Q: How can a small protein grip a sheet where exposed aromatic and aliphatic side chains lie among charged ones? That is the problem posed by this site on the single-stranded DNA-binding protein of Acidisarcina polymorpha.

The target sequence is: MHSFKNNAHLEGNLGKDAEIKTVNNQQVVNFSIAVHEKWEKNGSTHQRTDWFNIEVWGPMTKFAATLKKGDPVIVEGKLIPRRYKVDEVDHFALSIRANSLRKIDYNQPAVIDEPDDAAPDAEDAPF

The starting 64-residue minibinder is: DEYEEVELLGAAMRYMRAQLRAAGNNEDYPFRQPDGAIYSYATYLRLKEQVREMYEDYLRERAQ

Here is the predicted structure of the unmutated complex.
Amino acid sequence: MHSFKNNAHLEGNLGKDAEIKTVNNQQVVNFSIAVHEKWEKNGSTHQRTDWFNIEVWGPMTKFAATLKKGDPVIVEGKLIPRRYKVDEVDHFALSIRANSLRKIDYNQPAVIDEPDDAAPDAEDAPF
Amino acid sequence: DEYEEVELLGAAMRYMRAQLRAAGNNEDYPFRQPDGAIYSYATYLRLKEQVREMYEDYLRERAQ
Repeated sequence: MHSFKNNAHLEGNLGKDAEIKTVNNQQVVNFSIAVHEKWEKNGSTHQRTDWFNIEVWGPMTKFAATLKKGDPVIVEGKLIPRRYKVDEVDHFALSIRANSLRKIDYNQPAVIDEPDDAAPDAEDAPF
Repeated sequence: DEYEEVELLGAAMRYMRAQLRAAGNNEDYPFRQPDGAIYSYATYLRLKEQVREMYEDYLRERAQ
């Protein structure tokens, strides 16, 4: 059986407006999100911010292209490792290929559908 | 080929760990990937835990 779980769930804010590119006549949207953590240790509150690169392919690119700096989002997707060489030395990078992408709108619930050319109506969706 | 994907993810995780160890395992020392992602040692530990079950399943199947 070859079914391995590779799924990450991230909540964060875009660091800058989403960028749409065309690669081999296919659209892809890339952006990064800041994921914030808080935890308690010895009575003190600690915080950390980590940045994740997100890539979006296919029908979700229409929605993803509407995302702006600071937008709060929920991303679920697959960890995508890549290998490349610099001066014959292997280097590796990680990104998240989204399979679910939602914008959090505190004034409207998010809608989970992928509308063709309209911005999604927000609906609070606890998955 | 899911086995190759799991092996590549493992290599990427070991690469990240090696970079963080070269920086002295400082929790506040960020590791910048070529894509602009920034990871801390704490991020490495979280990712490791998220994929731990996947790795255990992979190893179990490969041992058969």

A: It has to cover the greasy patches while giving nearby polar groups partners. Initially, binder helix 1 lies against target F4, P81 and F92, strand 2 pairs with target W51, and helix 2 runs from target D50 to F4. All structures and effects here are computed predictions, and real binding may differ.

Q: What does L9A/E53A do to the binder?

A: It is expected to make a weaker binder than the start. L9 in helix 1 rests on target P81, while E53 in helix 2 has no steady partner. The variant cannot be placed reliably, so lost hydrophobic cover on the proline is only a plausible cause.

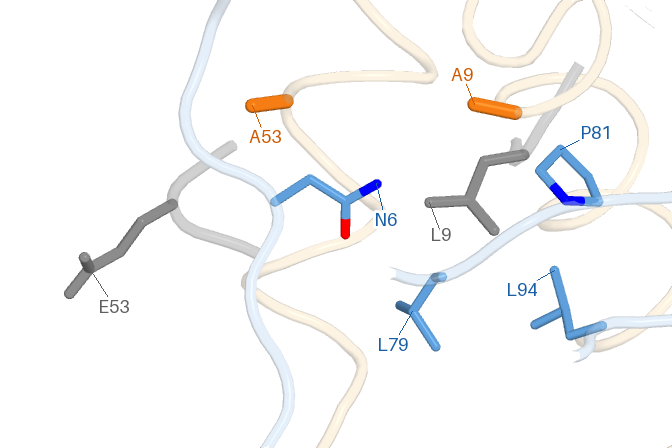
L9A/E53A near target L79 and P81, with old side chains gray, new ones orange and target residues blue. The close-ups each come from a single predicted structure, whose polar contacts are dashed; the description keeps to bonds found in a majority of the models.

Q: And I38Q/Q50I?

A: Again, a weaker binder is expected. I38 in strand 2 lies against target W51 and shares a backbone hydrogen bond with it; Q50 in helix 2 only grazes target A8. With no dependable model of the new complex, neither mutation can be singled out.

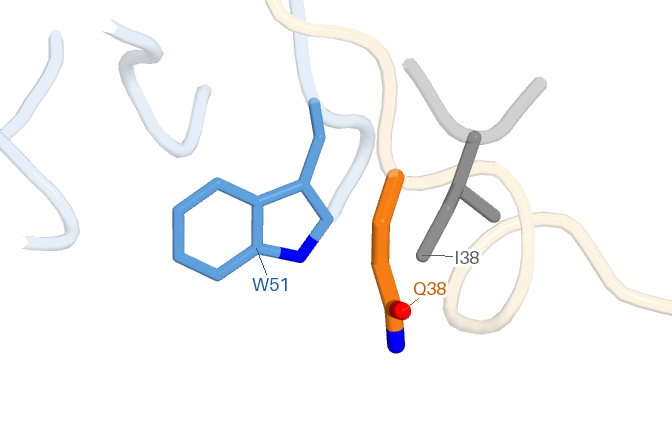
I38Q overlaid on the earlier pose beside target W51.

Q: How does L9I/A11S fare?

A: It is predicted to bind more weakly. In helix 1, L9 meets target P81 and A11 meets target F92. Isoleucine branches close to the backbone and serine adds polarity, so either might fit these nonpolar surfaces less well, though the new arrangement is uncertain.

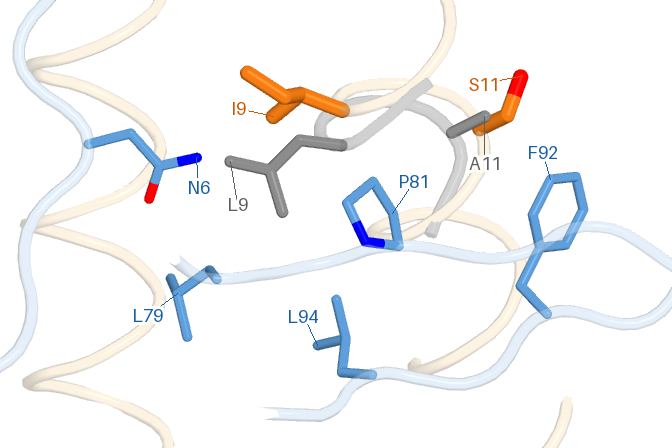
L9I/A11S overlaid on the earlier pose near target P81 and F92.

Q: What about M13N/P34D?

A: Expect a weaker binder. M13 in helix 1 brushes target L94, and loop residue P34 sits against target Y84. Both mutations replace nonpolar groups with polar ones, and losing proline may loosen the loop, but no reliable pose confirms this.

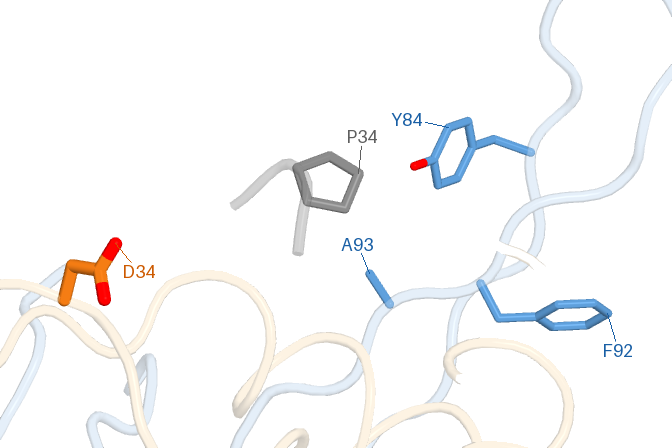
P34D overlaid on the earlier pose near target Y84, F92 and A93.

Q: What happens with L8I/A12Q?

A: Predicted binding weakens. In helix 1, L8 nestles among target P81, R83 and F92, while A12 faces target F92 and L94. Glutamine may crowd a space suited to a methyl group, or isoleucine may have an unsuitable shape; their placement is unresolved.

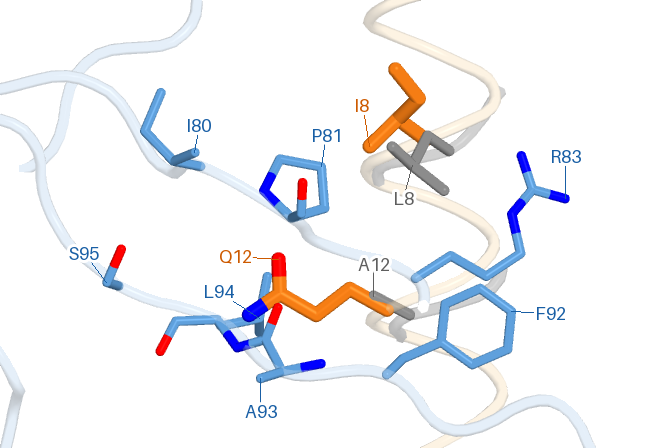
L8I/A12Q overlaid on the earlier pose among target P81, R83, F92 and L94.

Q: And A11Y/E61L?

A: This too is expected to be a weaker binder than the start. A11 touches target F92, and E61 in helix 2 touches target F4. Adding hydrophobic bulk beside aromatic rings helps only if it fits, and here no trustworthy complex emerges to show what goes amiss.

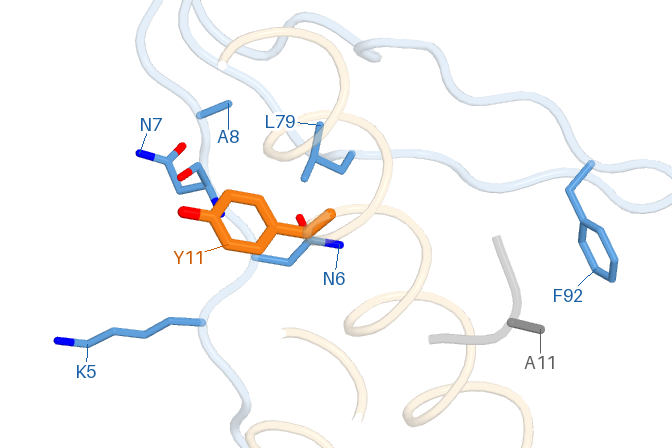
A11Y overlaid on the earlier pose, with target residues including F92.

Q: What does P30I/I38Q give?

A: A much stronger binder is expected, and it becomes the best design so far. Loop residue P30 has no steady partner, whereas I30 leans on target R48, whose long side chain offers nonpolar surface. Q38 keeps both interactions with target W51 and adds a hydrogen bond to the target T49 backbone. The binder shifts, and its A12 leaves target L94. The new contacts may secure the strand pairing, but neither mutation appears alone, and I38Q also occurs in an unfavorable pair.

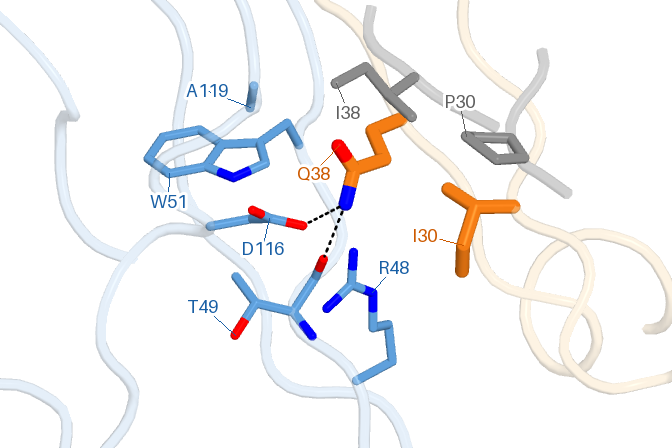
P30I/I38Q with target R48, T49 and W51.

Q: On that background, what does L8K/L47E do?

A: It is expected to yield a much weaker binder. L8 contacts target P81, R83 and F92, and L47 in helix 2 covers target L79. No pose is convincing, but burying charges is probably costly, and lysine could also repel target R83.

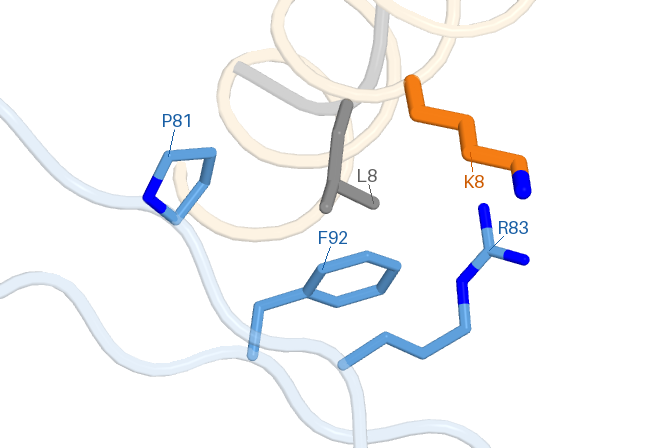
L8K overlaid on the earlier pose near target P81, R83 and F92.

Q: How about D35Y/G36L?

A: Predicted binding falls sharply. Loop residue D35 now makes two hydrogen bonds with target N53, and G36 in strand 2 skims target W51 and N53. Two bulky replacements may disrupt this close approach, although their position remains uncertain.

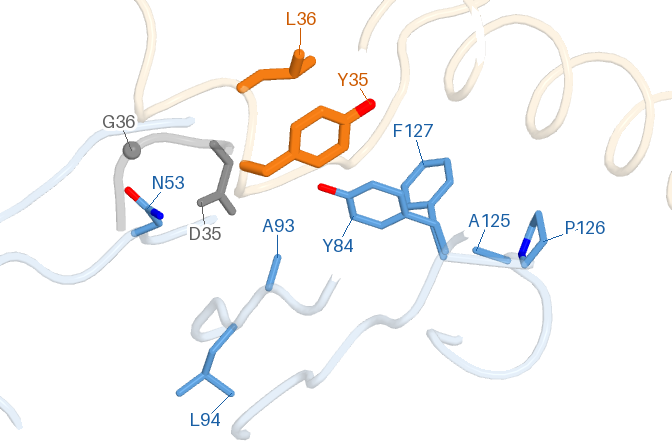
D35Y/G36L with target N53, Y84 and A93.

Q: What comes of E5Q/L8P?

A: This variant is expected to be a weaker binder. E5 in helix 1 forms a salt bridge with target K78 and touches target P81; Q5 does neither. P8 keeps target P81 but gives up R83 and F92, and proline may strain the helix. Binder V6 also loses target F4, and gains elsewhere apparently fail to compensate.

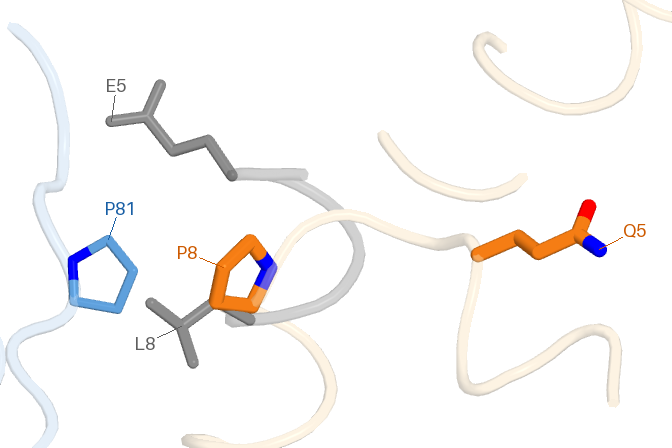
E5Q/L8P beside target P81, with the old binder overlaid on the new pose.

Q: And R32M/A37V?

A: A much weaker binder is predicted. Position 32 in strand 1 has no steady target contact either way. In strand 2, V37 presses on target W51 and N53, which alanine hardly reaches. But the binder shifts, D35 loses its backbone hydrogen bond to target N53, and Q38 loses its packing against target W51. The added bulk may displace more useful contacts.

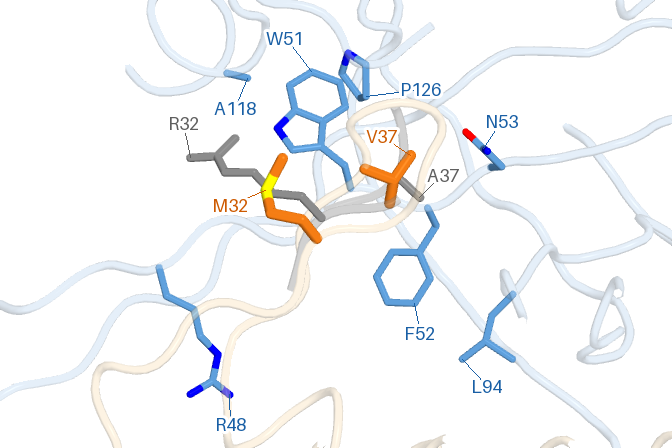
R32M/A37V with target W51, F52 and N53.

Q: Where does E27G/E61I land?

A: It is expected to bind more weakly. Loop residue 27 loses a marginal contact with target K41. Unlike E61, I61 misses target F4 and merely grazes H2 and S3, while binder D57 also leaves F4. Uncovering that ring may outweigh new packing on target L94 and F52.

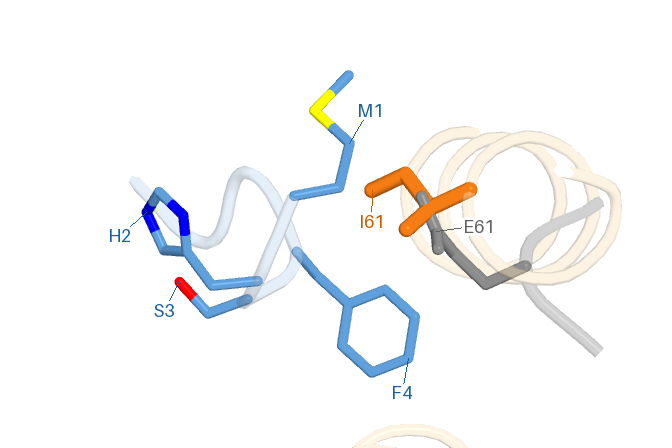
E61I near target H2, S3 and F4.

Q: What is the effect of Q38F/T43Y?

A: The expectation is a much weaker binder. F38 abandons target T49 and W51 for P126 and F127. In helix 2, T43 hydrogen-bonds to target D50, whereas Y43 reaches target F52, L94, I96 and the N53 backbone. The pose moves and binder D35 loses its bonds to target N53, suggesting that aromatic packing cannot replace this polar network.

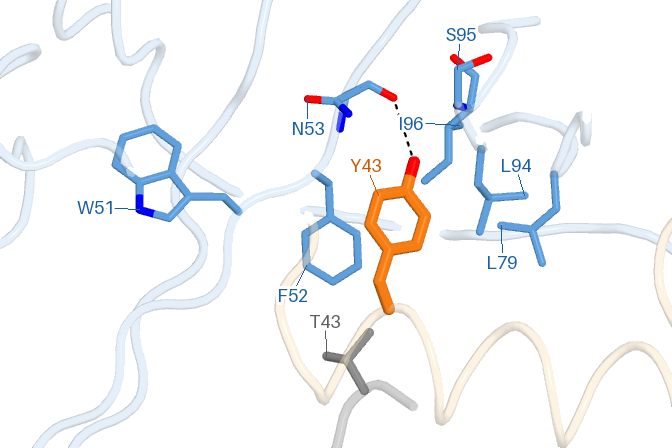
T43Y among target F52, N53, L94 and I96.

Q: And L8W/L47P?

A: Much weaker binding is expected here too. The leucines cover the target P81/R83/F92 patch and target L79, respectively. Tryptophan may be too large, and proline may distort helix 2, but the variant has no reliable placement to check.

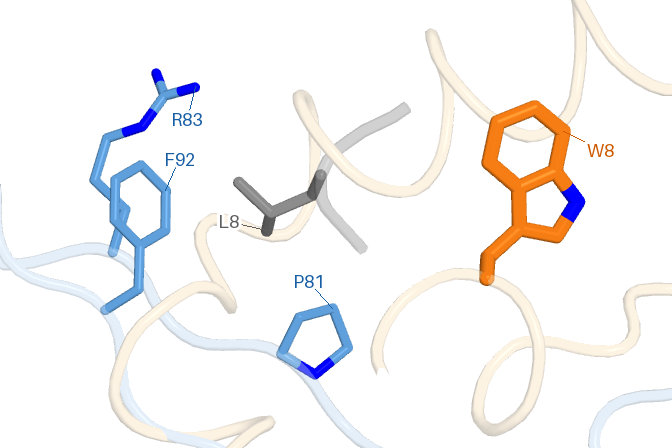
L8W overlaid on the earlier pose near target P81, R83 and F92.

Q: How does S40Q/M54K compare?

A: It is expected to be a far weaker binder. Loop residue S40 touches target R48 and makes two hydrogen bonds with target D50; M54 in helix 2 lies along target K5 and N6. The new geometry is unclear, but glutamine could overshoot the aspartate, and lysine could repel target K5.

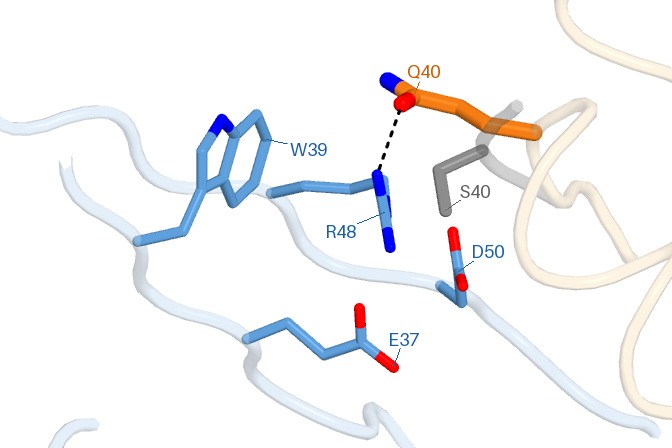
S40Q with target E37, R48 and D50.

Q: What about A11I/R46I?

A: The prediction is a weaker binder. I11 retains alanine's contact with target F92, but I46 in helix 2 loses arginine's salt bridge to target E37. That loss may matter more than a new bridge between binder E27 and target K41.

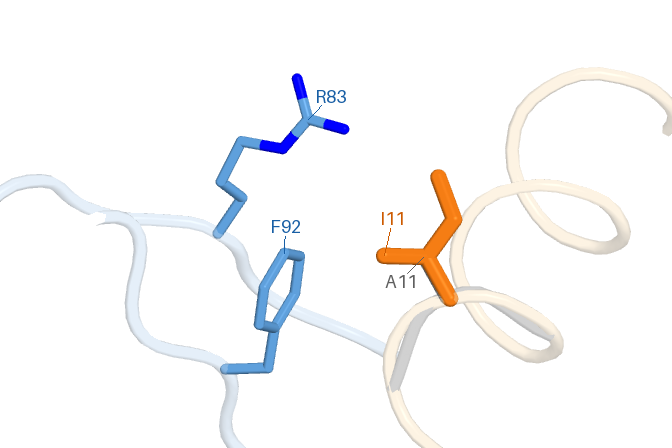
A11I beside target R83 and F92.

Q: What happens with E5D/Q33M?

A: It is expected to be a stronger binder and becomes the best design so far. The shorter D5 loses the salt bridge to target K78. In strand 1, M33 gives up glutamine's packing and its hydrogen bond to the target L94 backbone, only brushing target F92 and A93. However, binder P34 now settles against both, and binder D35 against A93. Closer loop packing may explain the gain; the mutated residues' own contacts do not.

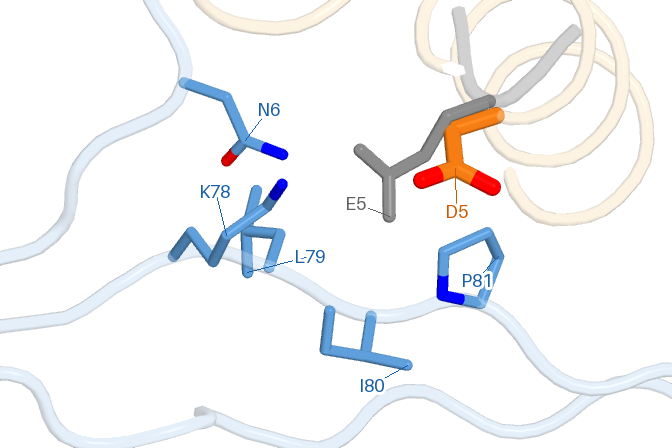
E5D near target K78 and P81.

Q: And A42E/Q50I?

A: Expected binding is essentially unchanged, so the pair is not kept. In helix 2, position 42 trades a glancing contact with target E37 for packing on target W39. Position 50 exchanges a hydrogen bond to the target N7 backbone for contact with target L79. Gains and losses may cancel.

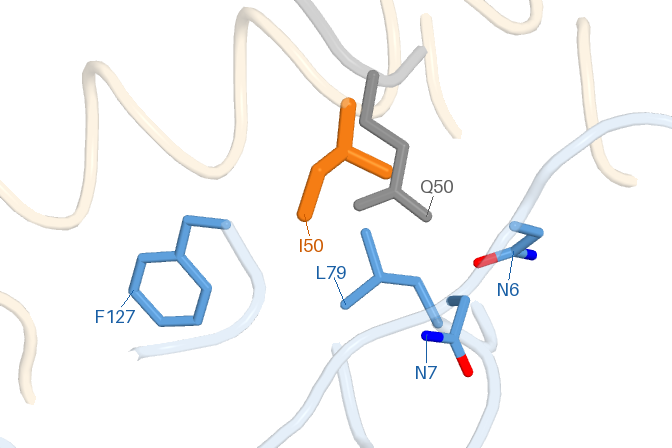
Q50I near target N7 and L79.

Q: Which design comes out best overall?

A: The one carrying E5D/P30I/Q33M/I38Q, which has a confidently modelled interface and is expected to be a much stronger binder than the start.

Its sequence is: DEYEDVELLGAAMRYMRAQLRAAGNNEDYIFRMPDGAQYSYATYLRLKEQVREMYEDYLRERAQ

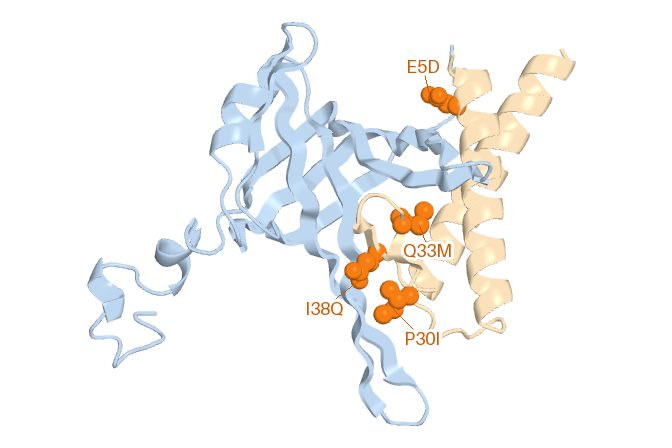
The final complex, with the target pale blue, the binder pale orange and side chains that differ from the start as orange spheres.

Q: What does this target want from a binder?

A: The predictions favor closely fitting nonpolar side chains beside a polar network, though paired mutations leave individual contributions uncertain. Binder L8, L9, A11, A12 and Y15 cover the surface around target P81 and F92, helped by P34. Binder L47 covers target L79, while Y3, V6 and M54 gather around target F4.

Along the sheet, they favor binder I30 against target R48 together with Q38 paired to target W51. Short hydrogen-bonding side chains suit the neighboring positions, with D35 at target N53 and S40 and T43 at target D50, while binder R46 supplies a positive charge for target E37. The salt bridge to target K78 appears dispensable.

They disfavor charges at binder positions 8, 47 and 54, prolines within the helices, and extra bulk at 35 to 38, 40 and 43, where new packing can come at the expense of existing hydrogen bonds.